Interviewer: What surface of the target does this antibody Fv cover?

Designer: It covers a patch of strands, with neighboring loops and helices, on a DUF3601 domain-containing protein from Mucilaginibacter. The strands present positively charged side chains alongside aromatic and aliphatic ones. The structures are all modeled, so every effect on binding is a prediction, not a measurement.

Interviewer: The target sequence is: MSSDEFNKLGYHKKTEAVLTGTFLADRLTDHFYVKLYNLDNFYIEVFFDDRSHLIVKFRAFEHTLFVLPYLEEVKIAV

The starting design is: VH: QVQLVQSGAEVKKPGASVKVSCKAFGYTFTMYNIHWVRQAPGQGLEWVGWIDPNSGYTNYAQKFQGRVTMTRDTSISTAYMELSRLRSDDTAVYYCAREAEITNALDIWGQGTMVTVSS VL: DIQMTQSPSSVSASVGDRVTIACRASESININLNWYQQRPGKAPQLLIYAASFLESGVPSRFSGSGSGTDFTLTINSLQPEDFATYYCQQDDDDPFTFGGGTKLEIK

Predicted complex (target, then binder):
Amino acid sequence: MSSDEFNKLGYHKKTEAVLTGTFLADRLTDHFYVKLYNLDNFYIEVFFDDRSHLIVKFRAFEHTLFVLPYLEEVKIAV
Amino acid sequence: QVQLVQSGAEVKKPGASVKVSCKAFGYTFTMYNIHWVRQAPGQGLEWVGWIDPNSGYTNYAQKFQGRVTMTRDTSISTAYMELSRLRSDDTAVYYCAREAEITNALDIWGQGTMVTVSS
Amino acid sequence: DIQMTQSPSSVSASVGDRVTIACRASESININLNWYQQRPGKAPQLLIYAASFLESGVPSRFSGSGSGTDFTLTINSLQPEDFATYYCQQDDDDPFTFGGGTKLEIK
């Protein structure tokens, strides 16, 4: 599946697709938390409301630019 | 500061095409989706579609499928919407708007472009 | 497509009043509901996202609530600058449909 094919899915099908992927990392933003997954040759961020744990957004991408926030947390640990 | 600046008003005849531009300032253009929303005079907001400026992937409302084309030029941080085979009920203000990072909400809007279709 | 039904279509109120605007989705959209304010002759502006979160710079007299299918926007202590049209929008699934709008007129 490509990132473009993922973007065409309805939200229920996106949830199913994410469950077939590999969890890589998470991060916190303000009132939301984000889980990063790898599926095939692309990444998916799943944005959750911190209180209700409901999904508010999926963001699929192929470039590593959006991975930088997760890498910055690793750098701090050294 | 962060803003979207659209091209000027257009007057077209039925059957023509119009191409509206939307230039982004103050943020990394390729990191946020751009939506297009229109508003006929005295009417509500109507979602037209969105484009991912990084990949060029587009998603259109079924009503516009086959008549709308959304493109972008990343070298000048500009999104475009072209609407073909215009008719009088396409008369509207056309807005571009940026999708937020955390939700699909539209957090930054362009000033709008009036497109008038009249014989 | 998810239909968004907004009520009332218009309301007149006085400065200092509390105004409540309703928005109903044709199917559950969880908390994926946004509110926009549009002043006459201006582009819409985001007020509230994810049903209840205020966008930066929005006065605290605005609040949003609801989940599932029924949502409300409340304006406490109405001010003259709140004269505008208000739109809800679902962002749960494409196409991201808007409500029909509520025109707020100040008496």

How should we refer to residues?

Designer: Numbering runs sequentially along each chain, without an antibody scheme. Binder residues carry VH or VL, for the heavy and light variable domains, and residues without that label belong to the target. Each mutant is compared with the baseline, meaning the best design so far.

Interviewer: Take VH T103L, in CDR-H3. The threonine rests against V56 and makes a backbone hydrogen bond to K57. What does leucine do?

Designer: It is predicted to be strongly deleterious, so threonine stays. The mutant has no reliable placement on the target, which leaves no new contacts to inspect. Leucine reaches farther than threonine, and where binder and target lie close enough for a backbone hydrogen bond, the extra bulk may push them apart.

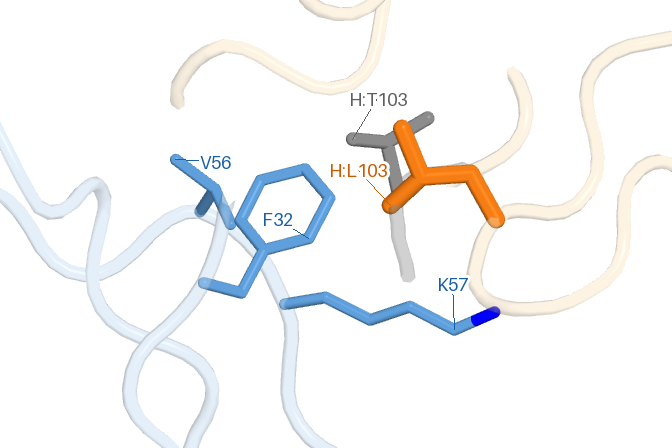
VH T103L is shown with target F32, V56 and K57, with the old side chain in gray, the new one in orange and target residues in blue. In every panel, a dashed line is a polar contact in that particular model; only those that persist from model to model count as bonds in the text.

Interviewer: In CDR-L1, VL I31 lies against D49 and V56. How does VL I31Y fare?

Designer: This mutant ranks far lower, and the baseline keeps isoleucine. The modeled complex is too uncertain to say where tyrosine goes. A compact aliphatic group is a natural partner for V56, and I suspect the long, rigid ring cannot fit in the same space.

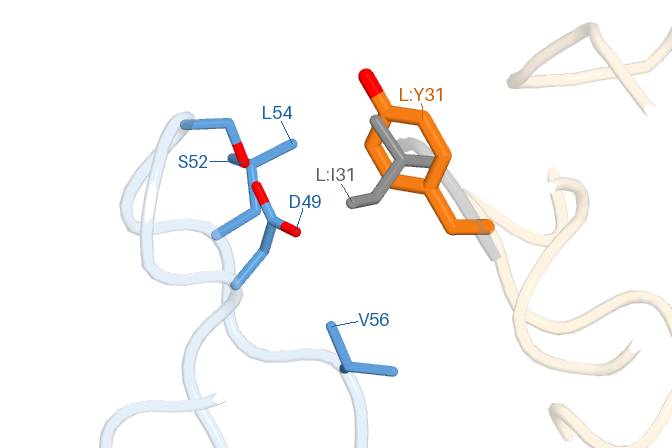
VL I31Y is shown with target D49, S52, L54 and V56.

Interviewer: VH N104S shortens a CDR-H3 residue that sits against K57. What is the prediction?

Designer: The change is predicted to be deleterious and is not kept. No dependable binding arrangement emerges here either. Serine is still polar, but it may be too short to support the lysine side chain as asparagine does, or it may hold the loop in a different shape.

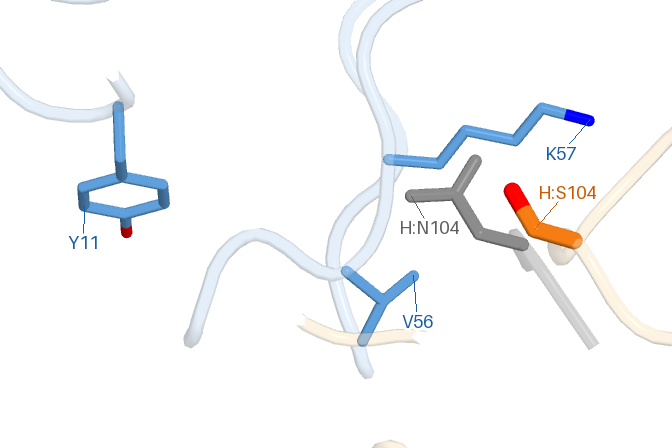
VH N104S appears beside target Y11, V56 and K57.

Interviewer: VH E101, in the same loop, forms salt bridges with R27 and R59 and a backbone hydrogen bond to K57. What happens with VH E101R?

Designer: It ranks lower, so glutamate remains. The mutant's position on the target is unresolved, but the chemistry suggests a reason. Reversing the charge removes the attraction to those arginines and brings a positive group toward an already positive patch.

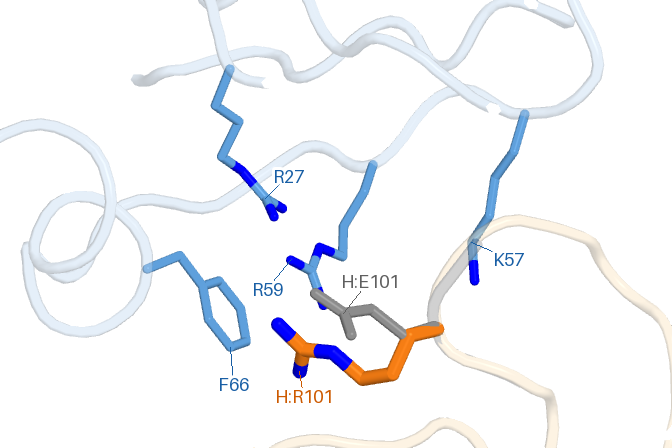
VH E101R is laid onto the earlier design's pose, with target R27, K57, R59 and F66.

Interviewer: And VH E101N, which offers those same arginines an uncharged amide?

Designer: Asparagine is also predicted to be deleterious and is set aside, again without a trustworthy model of the complex. It adds no positive charge, so repulsion alone cannot explain both results. The likelier shared cause is losing a carboxylate that reaches R27 and R59.

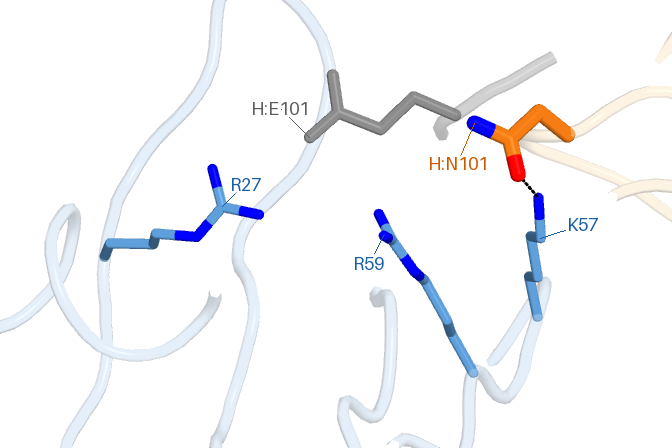
VH E101N is shown with target R27, K57 and R59.

Interviewer: In CDR-L2, VL F53 leans on H31 and F32. VL F53Y adds a hydroxyl to its ring. Where does that rank?

Designer: Far higher, and it becomes the baseline. Tyrosine retains the contacts with H31 and F32, extends to D49 and R51, and hydrogen bonds to D49. Nearby, VL I31 picks up L54, while VL A50 loses touch with F32. The gain plausibly comes from preserving the aromatic packing while placing a hydrogen bond donor within reach of a carboxylate.

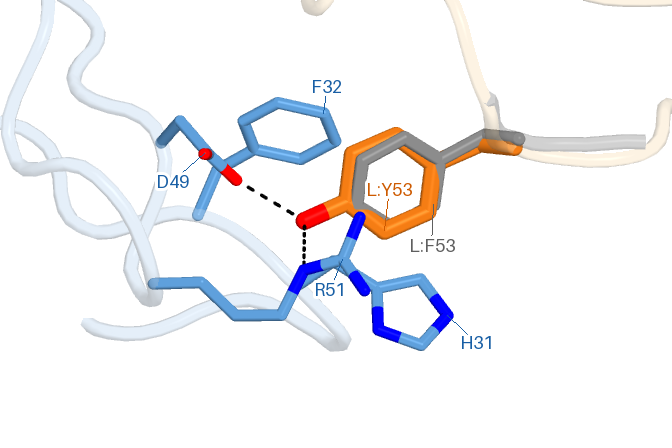
VL F53Y appears with target H31, F32, D49 and R51.

Interviewer: VL D93, in CDR-L3, only grazes G10. What if VL D93G removes its side chain?

Designer: That is predicted to be neutral, and the baseline stays as it is. Glycine makes no consistent contact with the target. The aspartate's glancing contact presumably contributes little in this design, so there is little to lose.

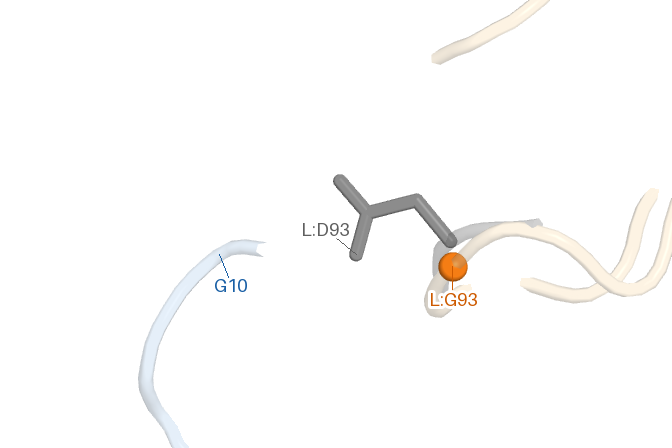
VL D93G is shown near target G10.

Interviewer: With VL Y53 now present, consider VH E101R again. The glutamate still pairs with R27 and R59 and has its backbone bond to K57. How does arginine compare here?

Designer: It ranks lower than this baseline too and is not carried forward. This time the contacts can be read: arginine lies against R59, putting like charges close together, and both the salt bridges and the backbone bond are gone. That supports the inference that this position needs a negative charge.

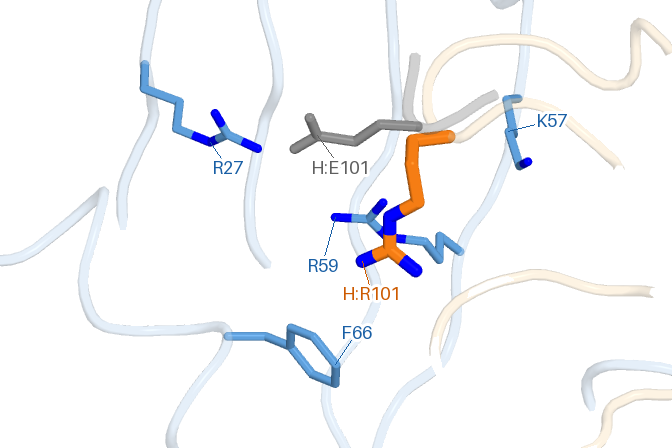
VH E101R is drawn with target R27, K57, R59 and F66.

Interviewer: VH Y57, in CDR-H2, lies across the helical residues D4, N7 and K8. What comes of taking away its hydroxyl with VH Y57F?

Designer: The change is predicted to be beneficial and joins the baseline. Phenylalanine touches the same residues, so the contacts do not explain the gain. One possibility is that the hydroxyl, with no hydrogen bond to the target, gives up favorable interactions with water and gets nothing back. The hydroxyl of VL Y53, by contrast, has a partner.

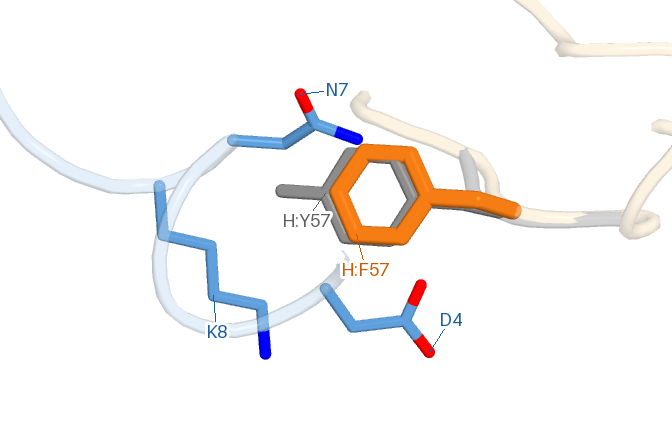
VH Y57F appears beside target D4, N7 and K8.

Interviewer: VL A50, in CDR-L2, now has no persistent contact with the target. What does VL A50L do?

Designer: The mutant ranks far lower, so alanine stays. Leucine reaches F32 and V56, but VH T103 loses its packing against V56, and VL N32 shifts its hydrogen bond from the backbone of I55 to that of V56. Leucine may be intruding on space that CDR-H3 uses. A new hydrophobic contact can cost more than it offers if it displaces a neighbor.

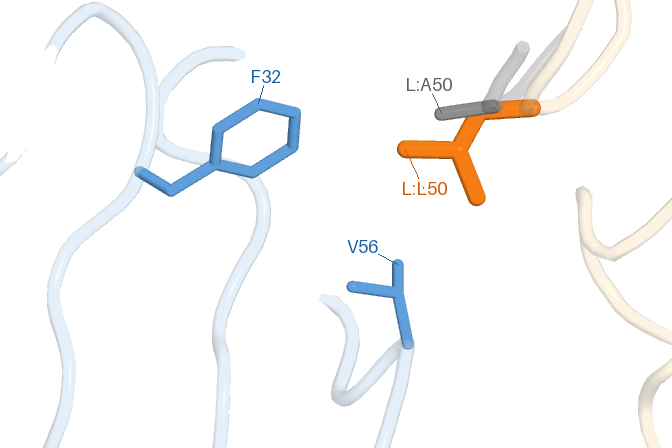
VL A50L is shown with target F32 and V56.

Interviewer: Back in CDR-L3, VL D92 just brushes Y11. How about VL D92I?

Designer: It ranks higher and becomes the baseline. Isoleucine settles against Y11, VL N30 gains a hydrogen bond to that tyrosine, and VL D93 sits more closely against G10. A nonpolar side chain probably suits the aromatic ring better than a carboxylate does. VL N32 also moves its hydrogen bond from the I55 backbone to the V56 backbone, but since that happens with VL A50L too, the switch alone says little about the outcome.

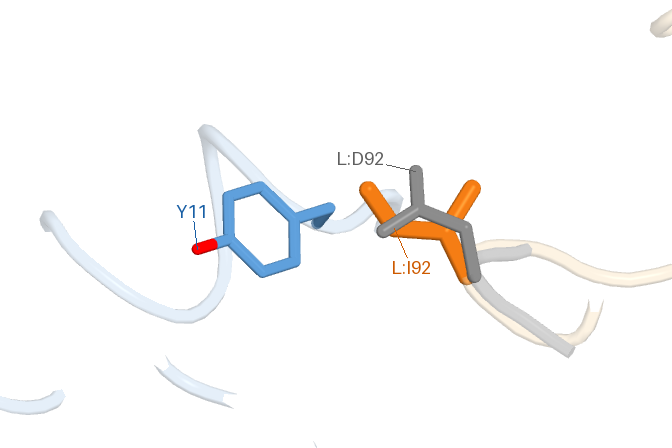
VL D92I is drawn beside target Y11.

Interviewer: VH I102, in CDR-H3, contacts T29, F32 and F47 on the strands. What is expected of VH I102M?

Designer: Methionine is predicted to be neutral, so isoleucine is retained. It touches the same residues, and its flexible, nonpolar chain seems to cover this aromatic patch about as well as the branched one.

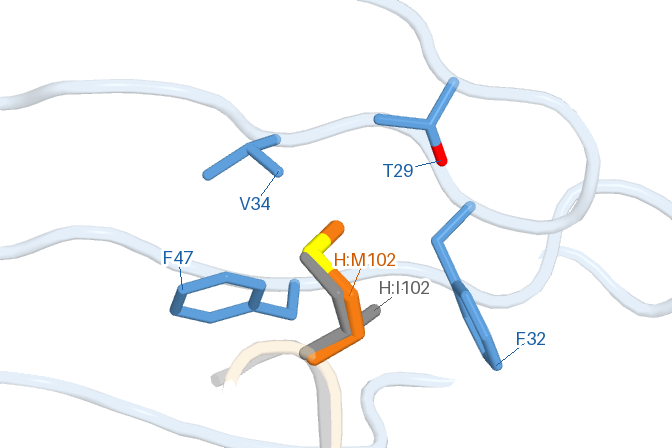
VH I102M appears with target T29, F32, V34 and F47.

Interviewer: VH I102A leaves only a methyl group facing that patch. How does it rank?

Designer: About level with the baseline, which stays unchanged. Alanine still meets F32 and F47, though it no longer reaches T29. This suggests that neither the T29 contact nor most of isoleucine's bulk is essential.

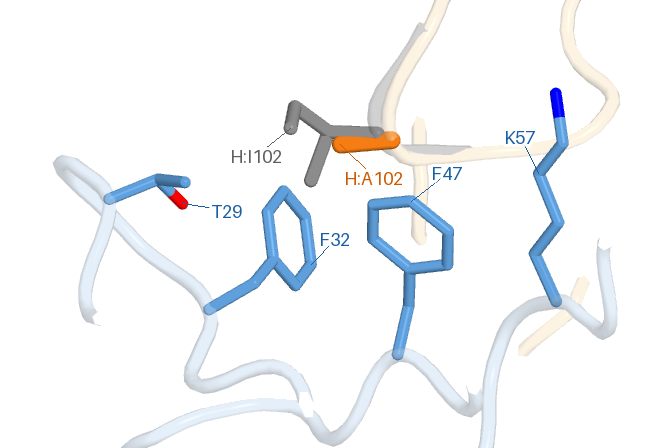
VH I102A is shown with target T29, F32, F47 and K57.

Interviewer: Then what about VH I102S, putting a small polar group where isoleucine meets T29 and the phenylalanines?

Designer: It too is predicted to be neutral and is not adopted. Like alanine, serine keeps F32 and F47 and loses T29. The backbone hydrogen bonds made by the flanking residues may hold the loop in place whichever of these side chains is present. Facing a hydrophobic patch does not necessarily make a position demanding.

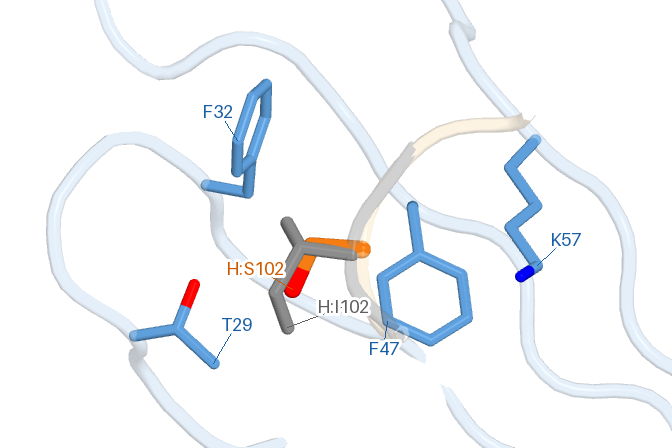
VH I102S is drawn with target T29, F32, F47 and K57.

Interviewer: In the current baseline, VL D93 touches G10 and Y11 and hydrogen bonds to the Y11 backbone. What follows from VL D93N?

Designer: The ranking is essentially unchanged, and aspartate stays. Asparagine preserves the hydrogen bond but loses the packing. Since an amide can also bond to the backbone, the negative charge appears dispensable here, unlike the one at VH E101.

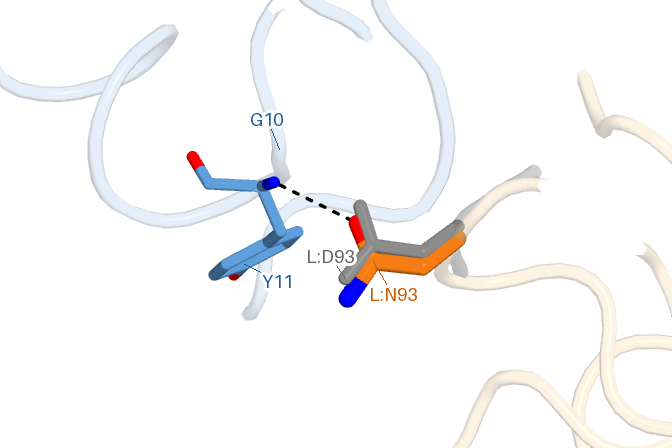
VL D93N appears beside target G10 and Y11.

Interviewer: VH T30, in CDR-H1, makes only faint contact with F66. What does the larger ring of VH T30Y bring?

Designer: The change is predicted to be neutral, so the baseline keeps threonine. Tyrosine does rest against F66, but the added contact yields no clear advantage. Perhaps what it gains is offset by the cost of holding a large side chain still.

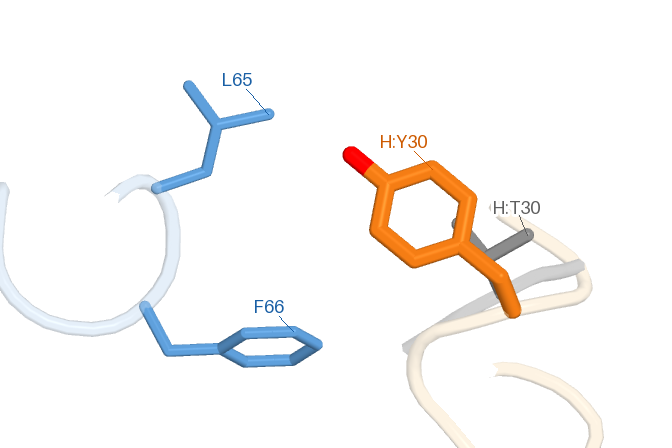
VH T30Y is shown with target L65 and F66.

Interviewer: Which design stands highest overall?

Designer: The one combining VL F53Y, VH Y57F and VL D92I. It ranks far higher than the start, and its interface is modeled with confidence. In that model, VL S52 and VL Y53 also hydrogen bond to R51.

Its sequence is: VH: QVQLVQSGAEVKKPGASVKVSCKAFGYTFTMYNIHWVRQAPGQGLEWVGWIDPNSGFTNYAQKFQGRVTMTRDTSISTAYMELSRLRSDDTAVYYCAREAEITNALDIWGQGTMVTVSS VL: DIQMTQSPSSVSASVGDRVTIACRASESININLNWYQQRPGKAPQLLIYAASYLESGVPSRFSGSGSGTDFTLTINSLQPEDFATYYCQQDIDDPFTFGGGTKLEIK

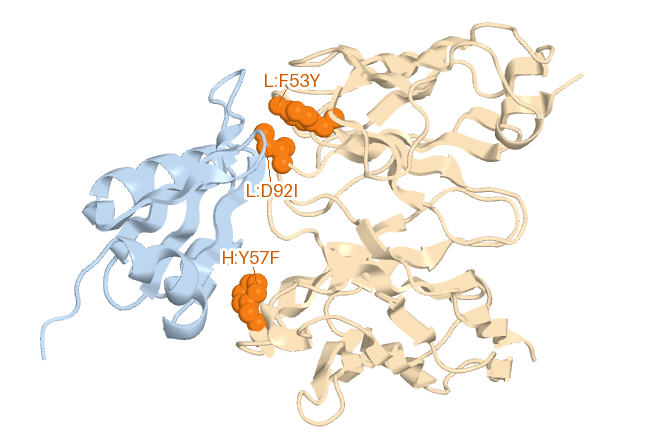
The whole final complex is shown with the target in pale blue, the binder in pale orange and the side chains that differ from the start as orange spheres.

Interviewer: So what does this target want from a binder?

Designer: The predictions favor a CDR-H3 that lies close along the strands and complements their positive charge. VH E101 pairs with R27 and R59, VH E99 pairs with K57, and VH A100, VH E101 and VH T103 make backbone hydrogen bonds to K57. Around that center, they favor tyrosine at VL 53, where the hydroxyl reaches D49 and R51, phenylalanine at VH 57 against the helix, and nonpolar isoleucine at VL 92 against Y11. VH 102, VH 30 and VL 93 tolerate the alternatives considered.

The predictions argue against removing or reversing the charge of VH E101, shortening VH N104, or adding bulk at VH T103, VL I31 or VL A50. Those last positions all lie near V56, where compact side chains appear to fit best.